User: The target is a transcriptional regulator of the Spx/MgsR family.

Target sequence: MRIYYYPACGTCKKALKWLDENKIGYEKRHIVEANLTVKEVEDIYKKSGLPIQKMFNTSGRVYKELNLKEKLKDMTEKEKLELLASDGMLLKRPILVNRTFALIGFKEDEYREKLL

Starting nanobody, numbered sequentially along the chain: QVQLVESGGGVVQPGRSLRLSCAASGFTISGAYMGWYRQAPGKQRELVASIYGFPDLTNYADSVKGRFTISRDNSKNTMYLQMNSLKPEDTAVYYCAKILSLLDTDKIAYWGQGTQVTVSS

Co-folded model of the target and the binder:
């Protein structure tokens, strides 16, 4: 079980605390320093089952500086995956992933359903 | 394995042009935050030009504006630096790099090996 996180992220802290309280083993990786490849981001996206728009950290500085609210409308799915891999600050966090599924963000009910 | 391999360096006279290439393998340059850096003898490595996103957003150091052009061919997974009106002050080892984040430009995910550019009469 791997979790990609950002240290200052409150939602990430909640997810880590929940995992610890429920004695779930995990490896944590800093979401920016991980420097995820396009293939790794695509794997997470497919395992999540979510629309690709849900993969983006829409409140983040990089998202705003690149004006992605407007620009994503004109991008292909391949380009969106390439952009998500370009800078870990664009990825919504935390990301909990294993061989079969990926959970994006933290919702306690989702974690309970997949892990308990 | 990720590799960035520069080519196109050499010895040229002032006022001439060179085109540097950076061929990437093991990672996708399309959309990535990429830069050309240079290190002159006795000086610190400095960012010369960068390219990022869709469409390409480019930036240049003041010392090269109007003379250098960064570009990439995503179908060839290759980045370029066109260097025109070369000056002796442009003499340096040139490196291509993938920059880790827009918010932390000090951190480089991958470096190339470097290619020497020498501008002398």

Model: The structures and binding effects, however plausible, are computed rather than measured.

User: Binder G31 grazes target L83 and S86, F54 rests on target M75, E79 and E82, and L100 on target V32 and N35. Do G31->S, F54->N and L100->Y together improve recognition?

Model: No, predicted recognition worsens greatly, leaving no reliable pose. The substitutions' effects cannot be separated, and the starting nanobody remains the working design.

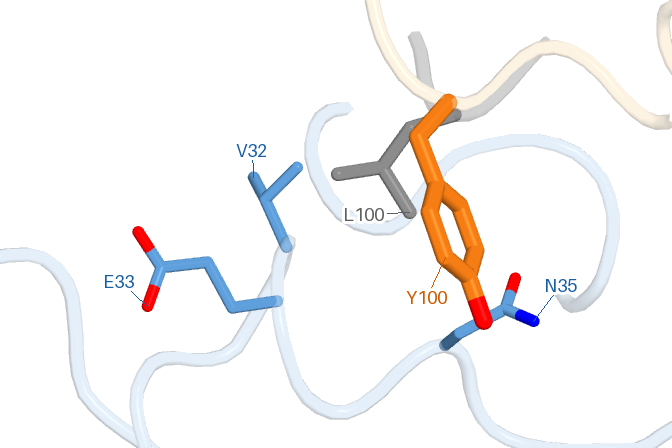
L100->Y beside target V32, E33 and N35, with the old side chain gray, the new one orange and target residues blue. Here and below, any dashes link polar atoms that lie close in one sampled model; the text goes by what most predictions agree on, which may be fewer bonds.

User: Does F54->V alone, against target M75, E79 and E82, make the binder stickier?

Model: No, it is predicted to be far less sticky, with no dependable placement. Valine probably covers too little of this helical patch by itself.

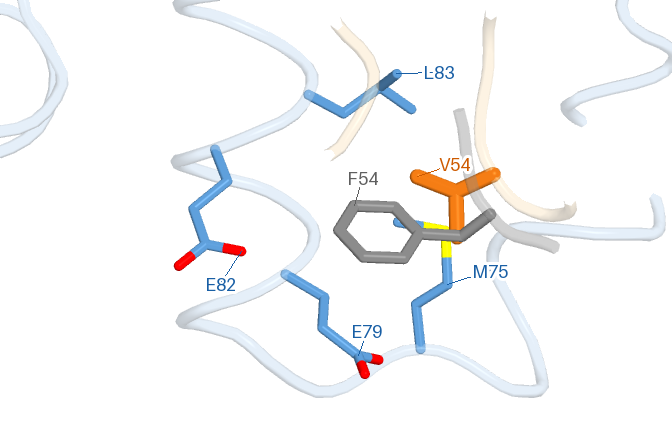
F54->V with target M75, E79, E82 and L83.

User: Summarise the binding consequence of T28->R, where threonine lies against target V38 and E82.

Model: Greatly reduced predicted binding, with an uncertain pose. Arginine could in principle pair with target E82, but may be too long here.

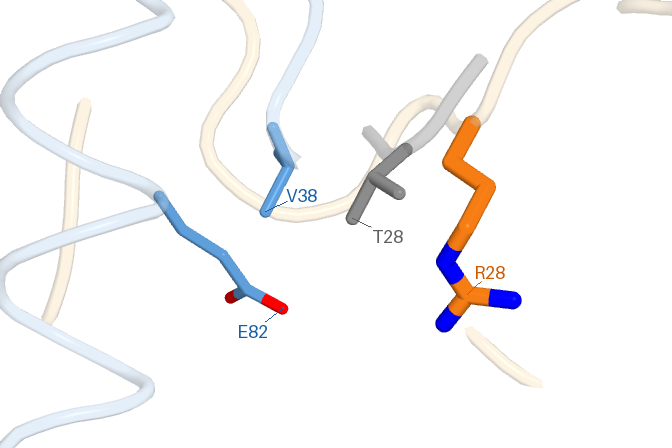
T28->R near target V38 and E82.

User: Binder S30 hydrogen bonds to target E82. Does S30->Y improve recognition?

Model: No, modelled recognition is far worse. Tyrosine loses that bond and only brushes target K71, M75 and L83. Binder F54 trades target E79 for K71, and binder T28 and Y52 lose packing, suggesting that the ring displaces its neighbours.

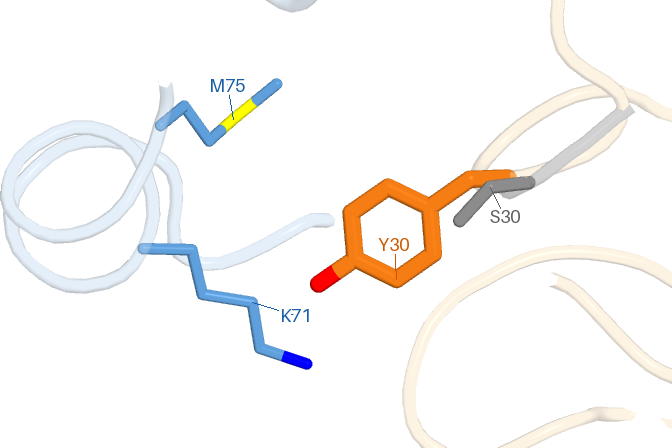
S30->Y with target K71 and M75.

User: Binder K98 hydrogen bonds to target N35 and the S86 backbone. Is K98->T stickier?

Model: No, it is computed to be much less sticky, with no settled pose. Threonine is probably too short to reach those partners.

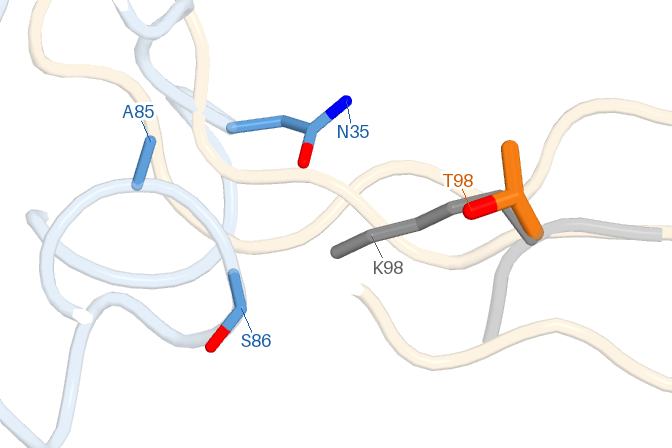
K98->T near target N35, A85 and S86.

User: Summarise the effect of L103->I, where leucine sits against target R61, V62 and M89.

Model: Sharply reduced predicted binding, and no trustworthy pose. The size is unchanged, so branching next to the backbone may be what fits poorly.

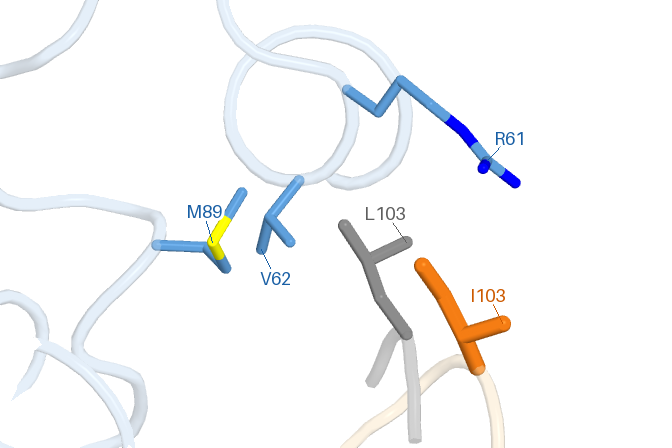
L103->I with target R61, V62 and M89.

User: Binder S30 bonds to target E82, F54 covers target M75, E79 and E82, and K98 bonds to target N35 and S86. Do S30->N, F54->R and K98->Y improve recognition?

Model: No, predicted recognition falls steeply and the pose is unresolved. An arginine near the target's glutamates apparently cannot make up for altering three contacting residues.

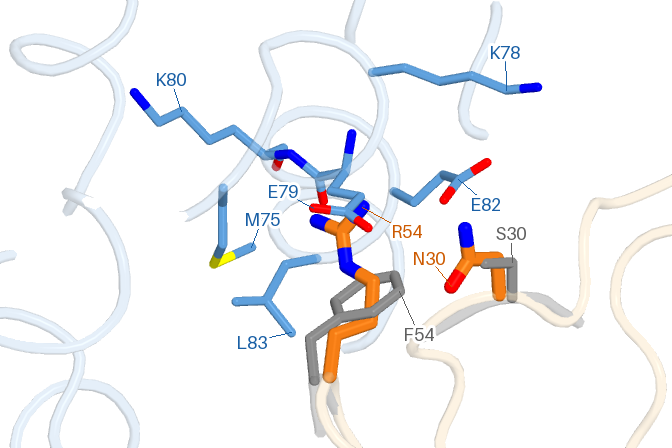
F54->R and S30->N near target M75, E79 and E82.

User: Binder L102 touches target V62 and E65, and its backbone bonds to target D87. Is the binder stickier with L102->Y, plus S30->K at target E82 and L103->K at target R61, V62 and M89?

Model: No, it is expected to be far less sticky, with no convincing placement. Lysine at binder 103 may be repelled by target R61, though no substitution is isolated.

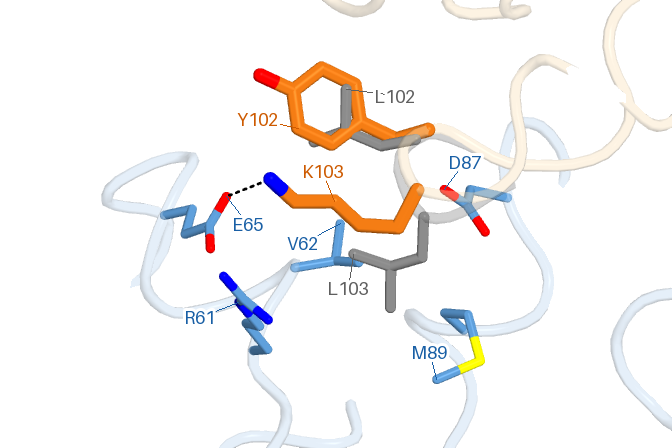
L103->K and L102->Y with target R61, V62, E65, D87 and M89.

User: Binder Y52 contacts target L66 and bonds to S86, F54 covers target M75, E79 and E82, and P55 meets target K71. Summarise Y52->F, F54->V and P55->A together.

Model: Much weaker predicted binding, without a reliable pose. All three trim CDR2 side chains, and F54->V, already harmful alone, could be enough to explain it.

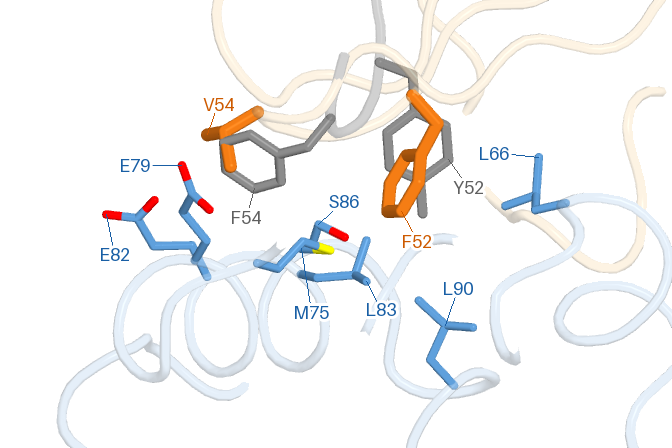
Y52->F and F54->V near target L66, M75, E82 and S86.

User: Binder A32 skims target S86. Does recognition improve with A32->N, plus F54->I at target M75, E79 and E82 and P55->Y at target K71?

Model: No, computed recognition is far worse. With the pose uncertain, no contacts identify the cause.

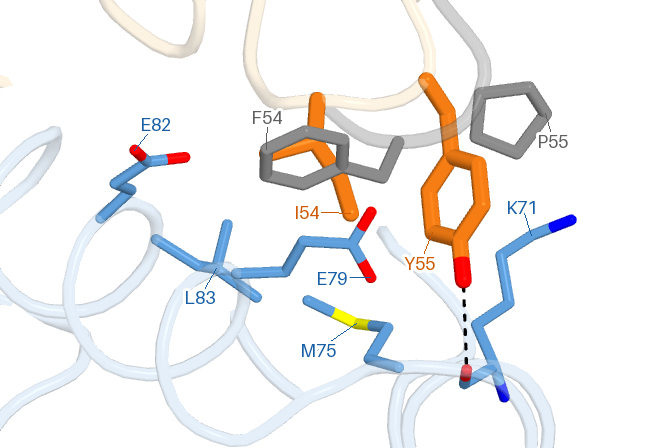
F54->I and P55->Y with target K71, M75, E79, E82 and L83.

User: Binder K107 just reaches target E33. Does K107->Y make it stickier?

Model: No, it is modelled as far less sticky, with no clear placement. Lost charge attraction may contribute, but so slight a contact hardly explains the drop.

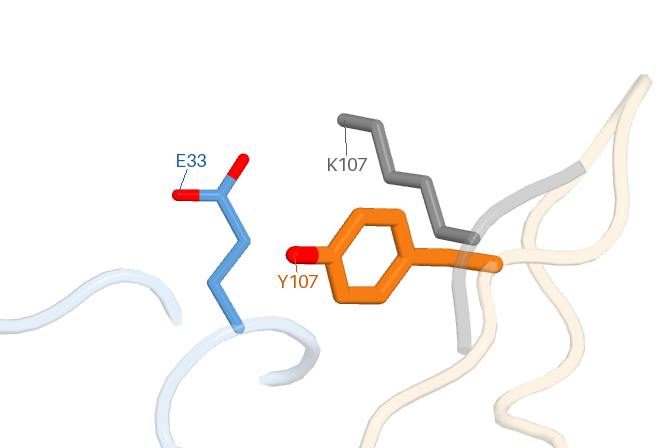
K107->Y beside target E33.

User: Summarise the effect of G31->Q, where glycine grazes target L83 and S86.

Model: Greatly reduced predicted binding, with no dependable pose. There may be little room for a side chain, or the loop may need glycine's flexibility.

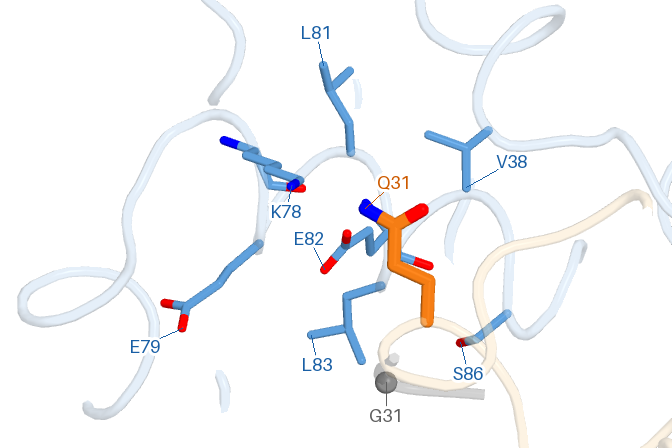
G31->Q near target E82, L83 and S86.

User: Binder S101 hydrogen bonds to target D87. Does S101->T improve recognition?

Model: Yes, predicted recognition improves greatly, and this becomes the working design. Threonine keeps the bond and adds packing against target V32, although binder T28 leaves target V38. The extra methyl probably supplies hydrophobic contact while the hydroxyl still serves the aspartate.

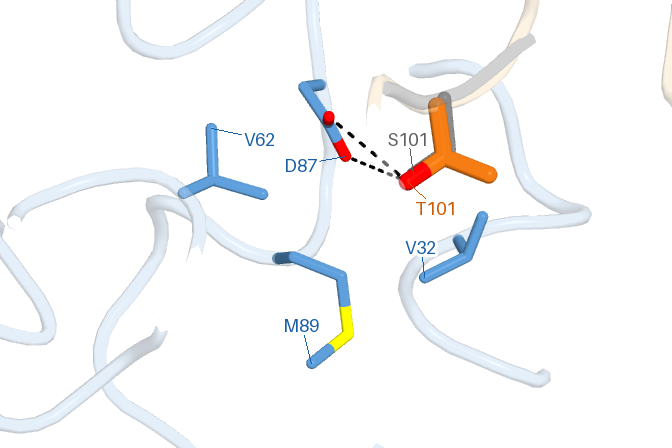
S101->T with target V32, V62, D87 and M89.

User: Binder L57 lightly touches target L66. Is the working design stickier with L57->I?

Model: No, it is predicted to be less sticky. Isoleucine makes no lasting contact, and binder Y52 loses its packing against target S86, perhaps through a small CDR2 shift.

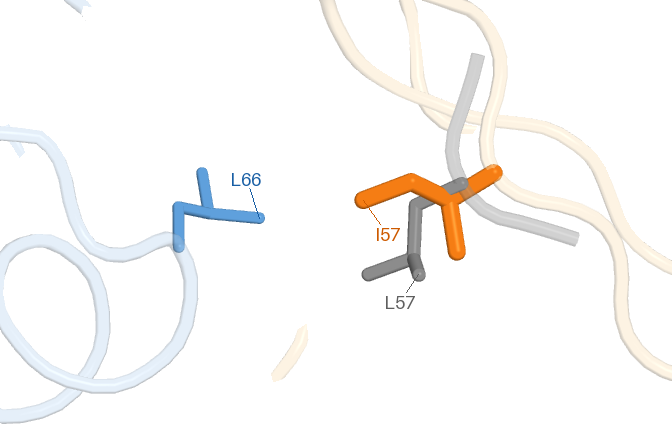
L57->I beside target L66.

User: Binder T105 and I108 have no persistent target contact, and A109 brushes target N35. Summarise T105->I, I108->A and A109->D together.

Model: Strongly reduced computed binding, with an unresolved pose. Direct contacts do not explain it, though these residues may help shape CDR3.

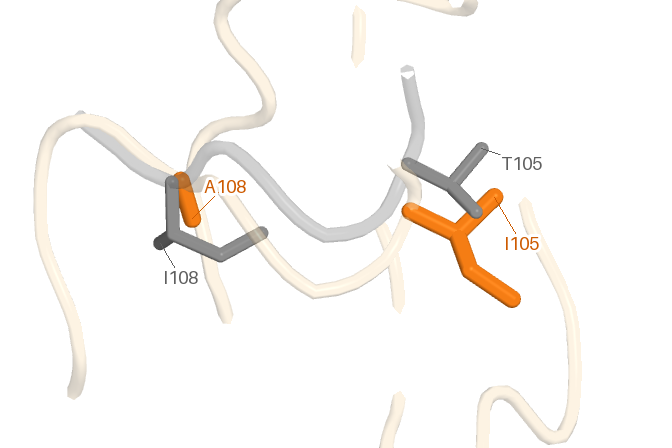
T105->I and I108->A, with no target residue close enough to draw.

User: Binder P55 meets target K71, L103 lies on target R61, V62 and M89, and K107 now has no stable partner. Do P55->L, L103->A and K107->L improve recognition?

Model: No, predicted recognition worsens greatly. L55 meets target L66, L107 grazes target V32, and A103 has only a backbone hydrogen bond to target R61. Bonds from binder S30 to target E82 and binder K98 to target S86 disappear. Lost leucine packing at binder 103 plausibly contributes.

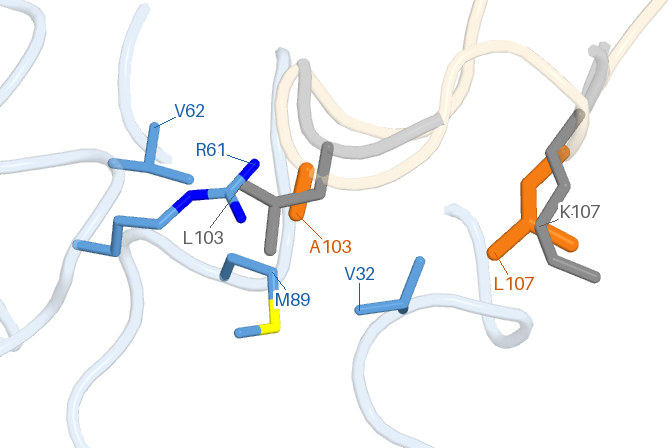
L103->A and K107->L near target V32, R61, V62 and M89.

User: Binder Y52 touches target L66 and bonds to S86, L103 covers target R61, V62 and M89, and I108 has no steady partner. Do Y52->L, L103->A and I108->V make it stickier?

Model: No, it is modelled as less sticky. L52 contacts target L66 and L83 without the hydrogen bond, A103 again offers only its backbone to target R61, and V108 stays unengaged. Binder K98 loses target S86, and binder L100 loses target V32. The smaller side chains may loosen the interface, but their shares are unknown.

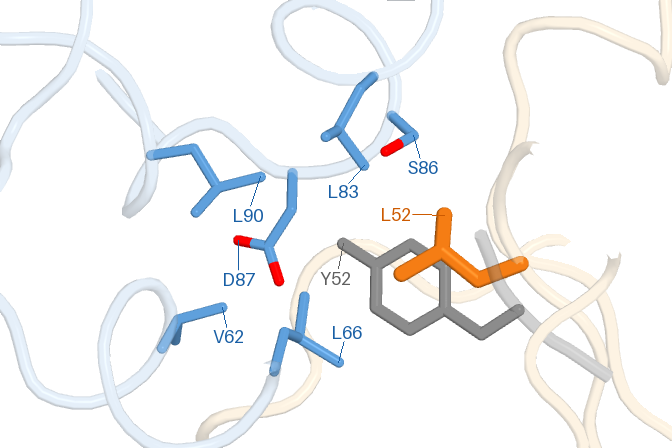
Y52->L with target L66, L83, S86 and D87.

User: Binder F54 covers target M75, E79 and E82, P55 meets target K71, and L102 contacts target V62, E65 and D87. Summarise F54->V, P55->L and L102->Y together.

Model: Enhanced predicted binding, so all three join T101 in the working design. V54 keeps target E79 and E82, while L55 spans target K71, M75 and L83. Y102 retains leucine's contacts and adds target L66. Binder Y52 moves its hydrogen bond from target S86 to D87, and binder S30 loses its bond to target E82.

Each substitution also appears in a losing design, so context seems to matter. L55 may compensate for the smaller V54 by taking over target M75, but none can be credited alone.

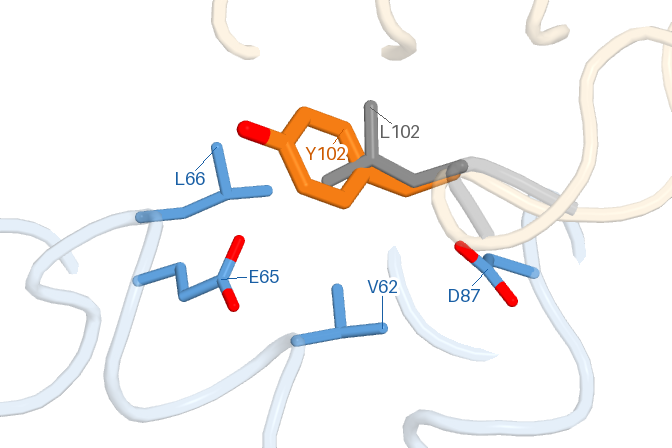
L102->Y with target V62, E65, L66 and D87.

User: Binder L55 rests on target K71, M75 and L83. Does L55->W improve recognition?

Model: No, predicted recognition worsens. Tryptophan keeps those partners and adds target L68, and binder S30 and K98 regain hydrogen bonds, while binder Y102 loses target E65. The contacts do not readily explain the decline; the bulky ring may strain the fit.

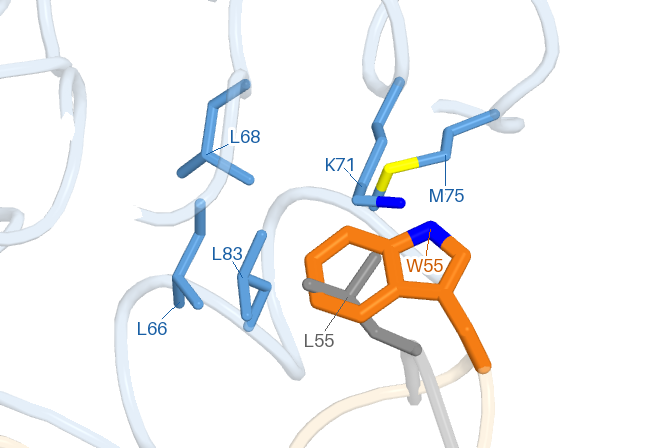
L55->W near target L68, K71, M75 and L83.

User: Which design is best overall, and what does this target want?

Model: The best carries F54->V, P55->L, S101->T and L102->Y. It is predicted to bind far better than the start, with a confidently modelled interface.

Its sequence: QVQLVESGGGVVQPGRSLRLSCAASGFTISGAYMGWYRQAPGKQRELVASIYGVLDLTNYADSVKGRFTISRDNSKNTMYLQMNSLKPEDTAVYYCAKILTYLDTDKIAYWGQGTQVTVSS

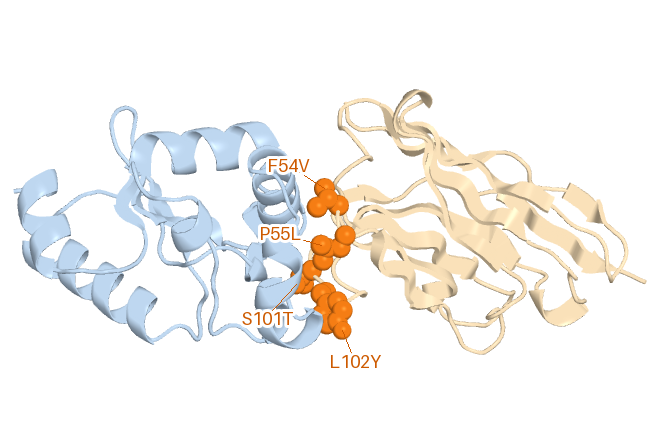
The whole final complex, with the target pale blue, the binder pale orange and side chains that differ from the start as orange spheres.

The predictions favor an interface carried by CDR2 and CDR3. In CDR3, the clearest gain is threonine at binder 101, which bonds to target D87 and packs against target V32. Beside it, an aromatic Y102 covers target V62, E65 and L66, and leucine at 103 fits target R61, V62 and M89. Binder L100 adds packing at target V32 and N35, while K98 and Y110 offer long hydrogen-bonding side chains to target N35.

In CDR2, they favor tyrosine at binder 52, packing against target L66 and L83 and bonding to D87. Hydrophobic residues at 54 and 55 are best chosen as a pair, to cover target K71, M75, E79, E82 and L83.

They disfavor large side chains at binder 28, 30 and 31, a shortened 98, isoleucine at 57 or 103, tryptophan at 55, tyrosine at 107, and valine at 54 without accompanying changes.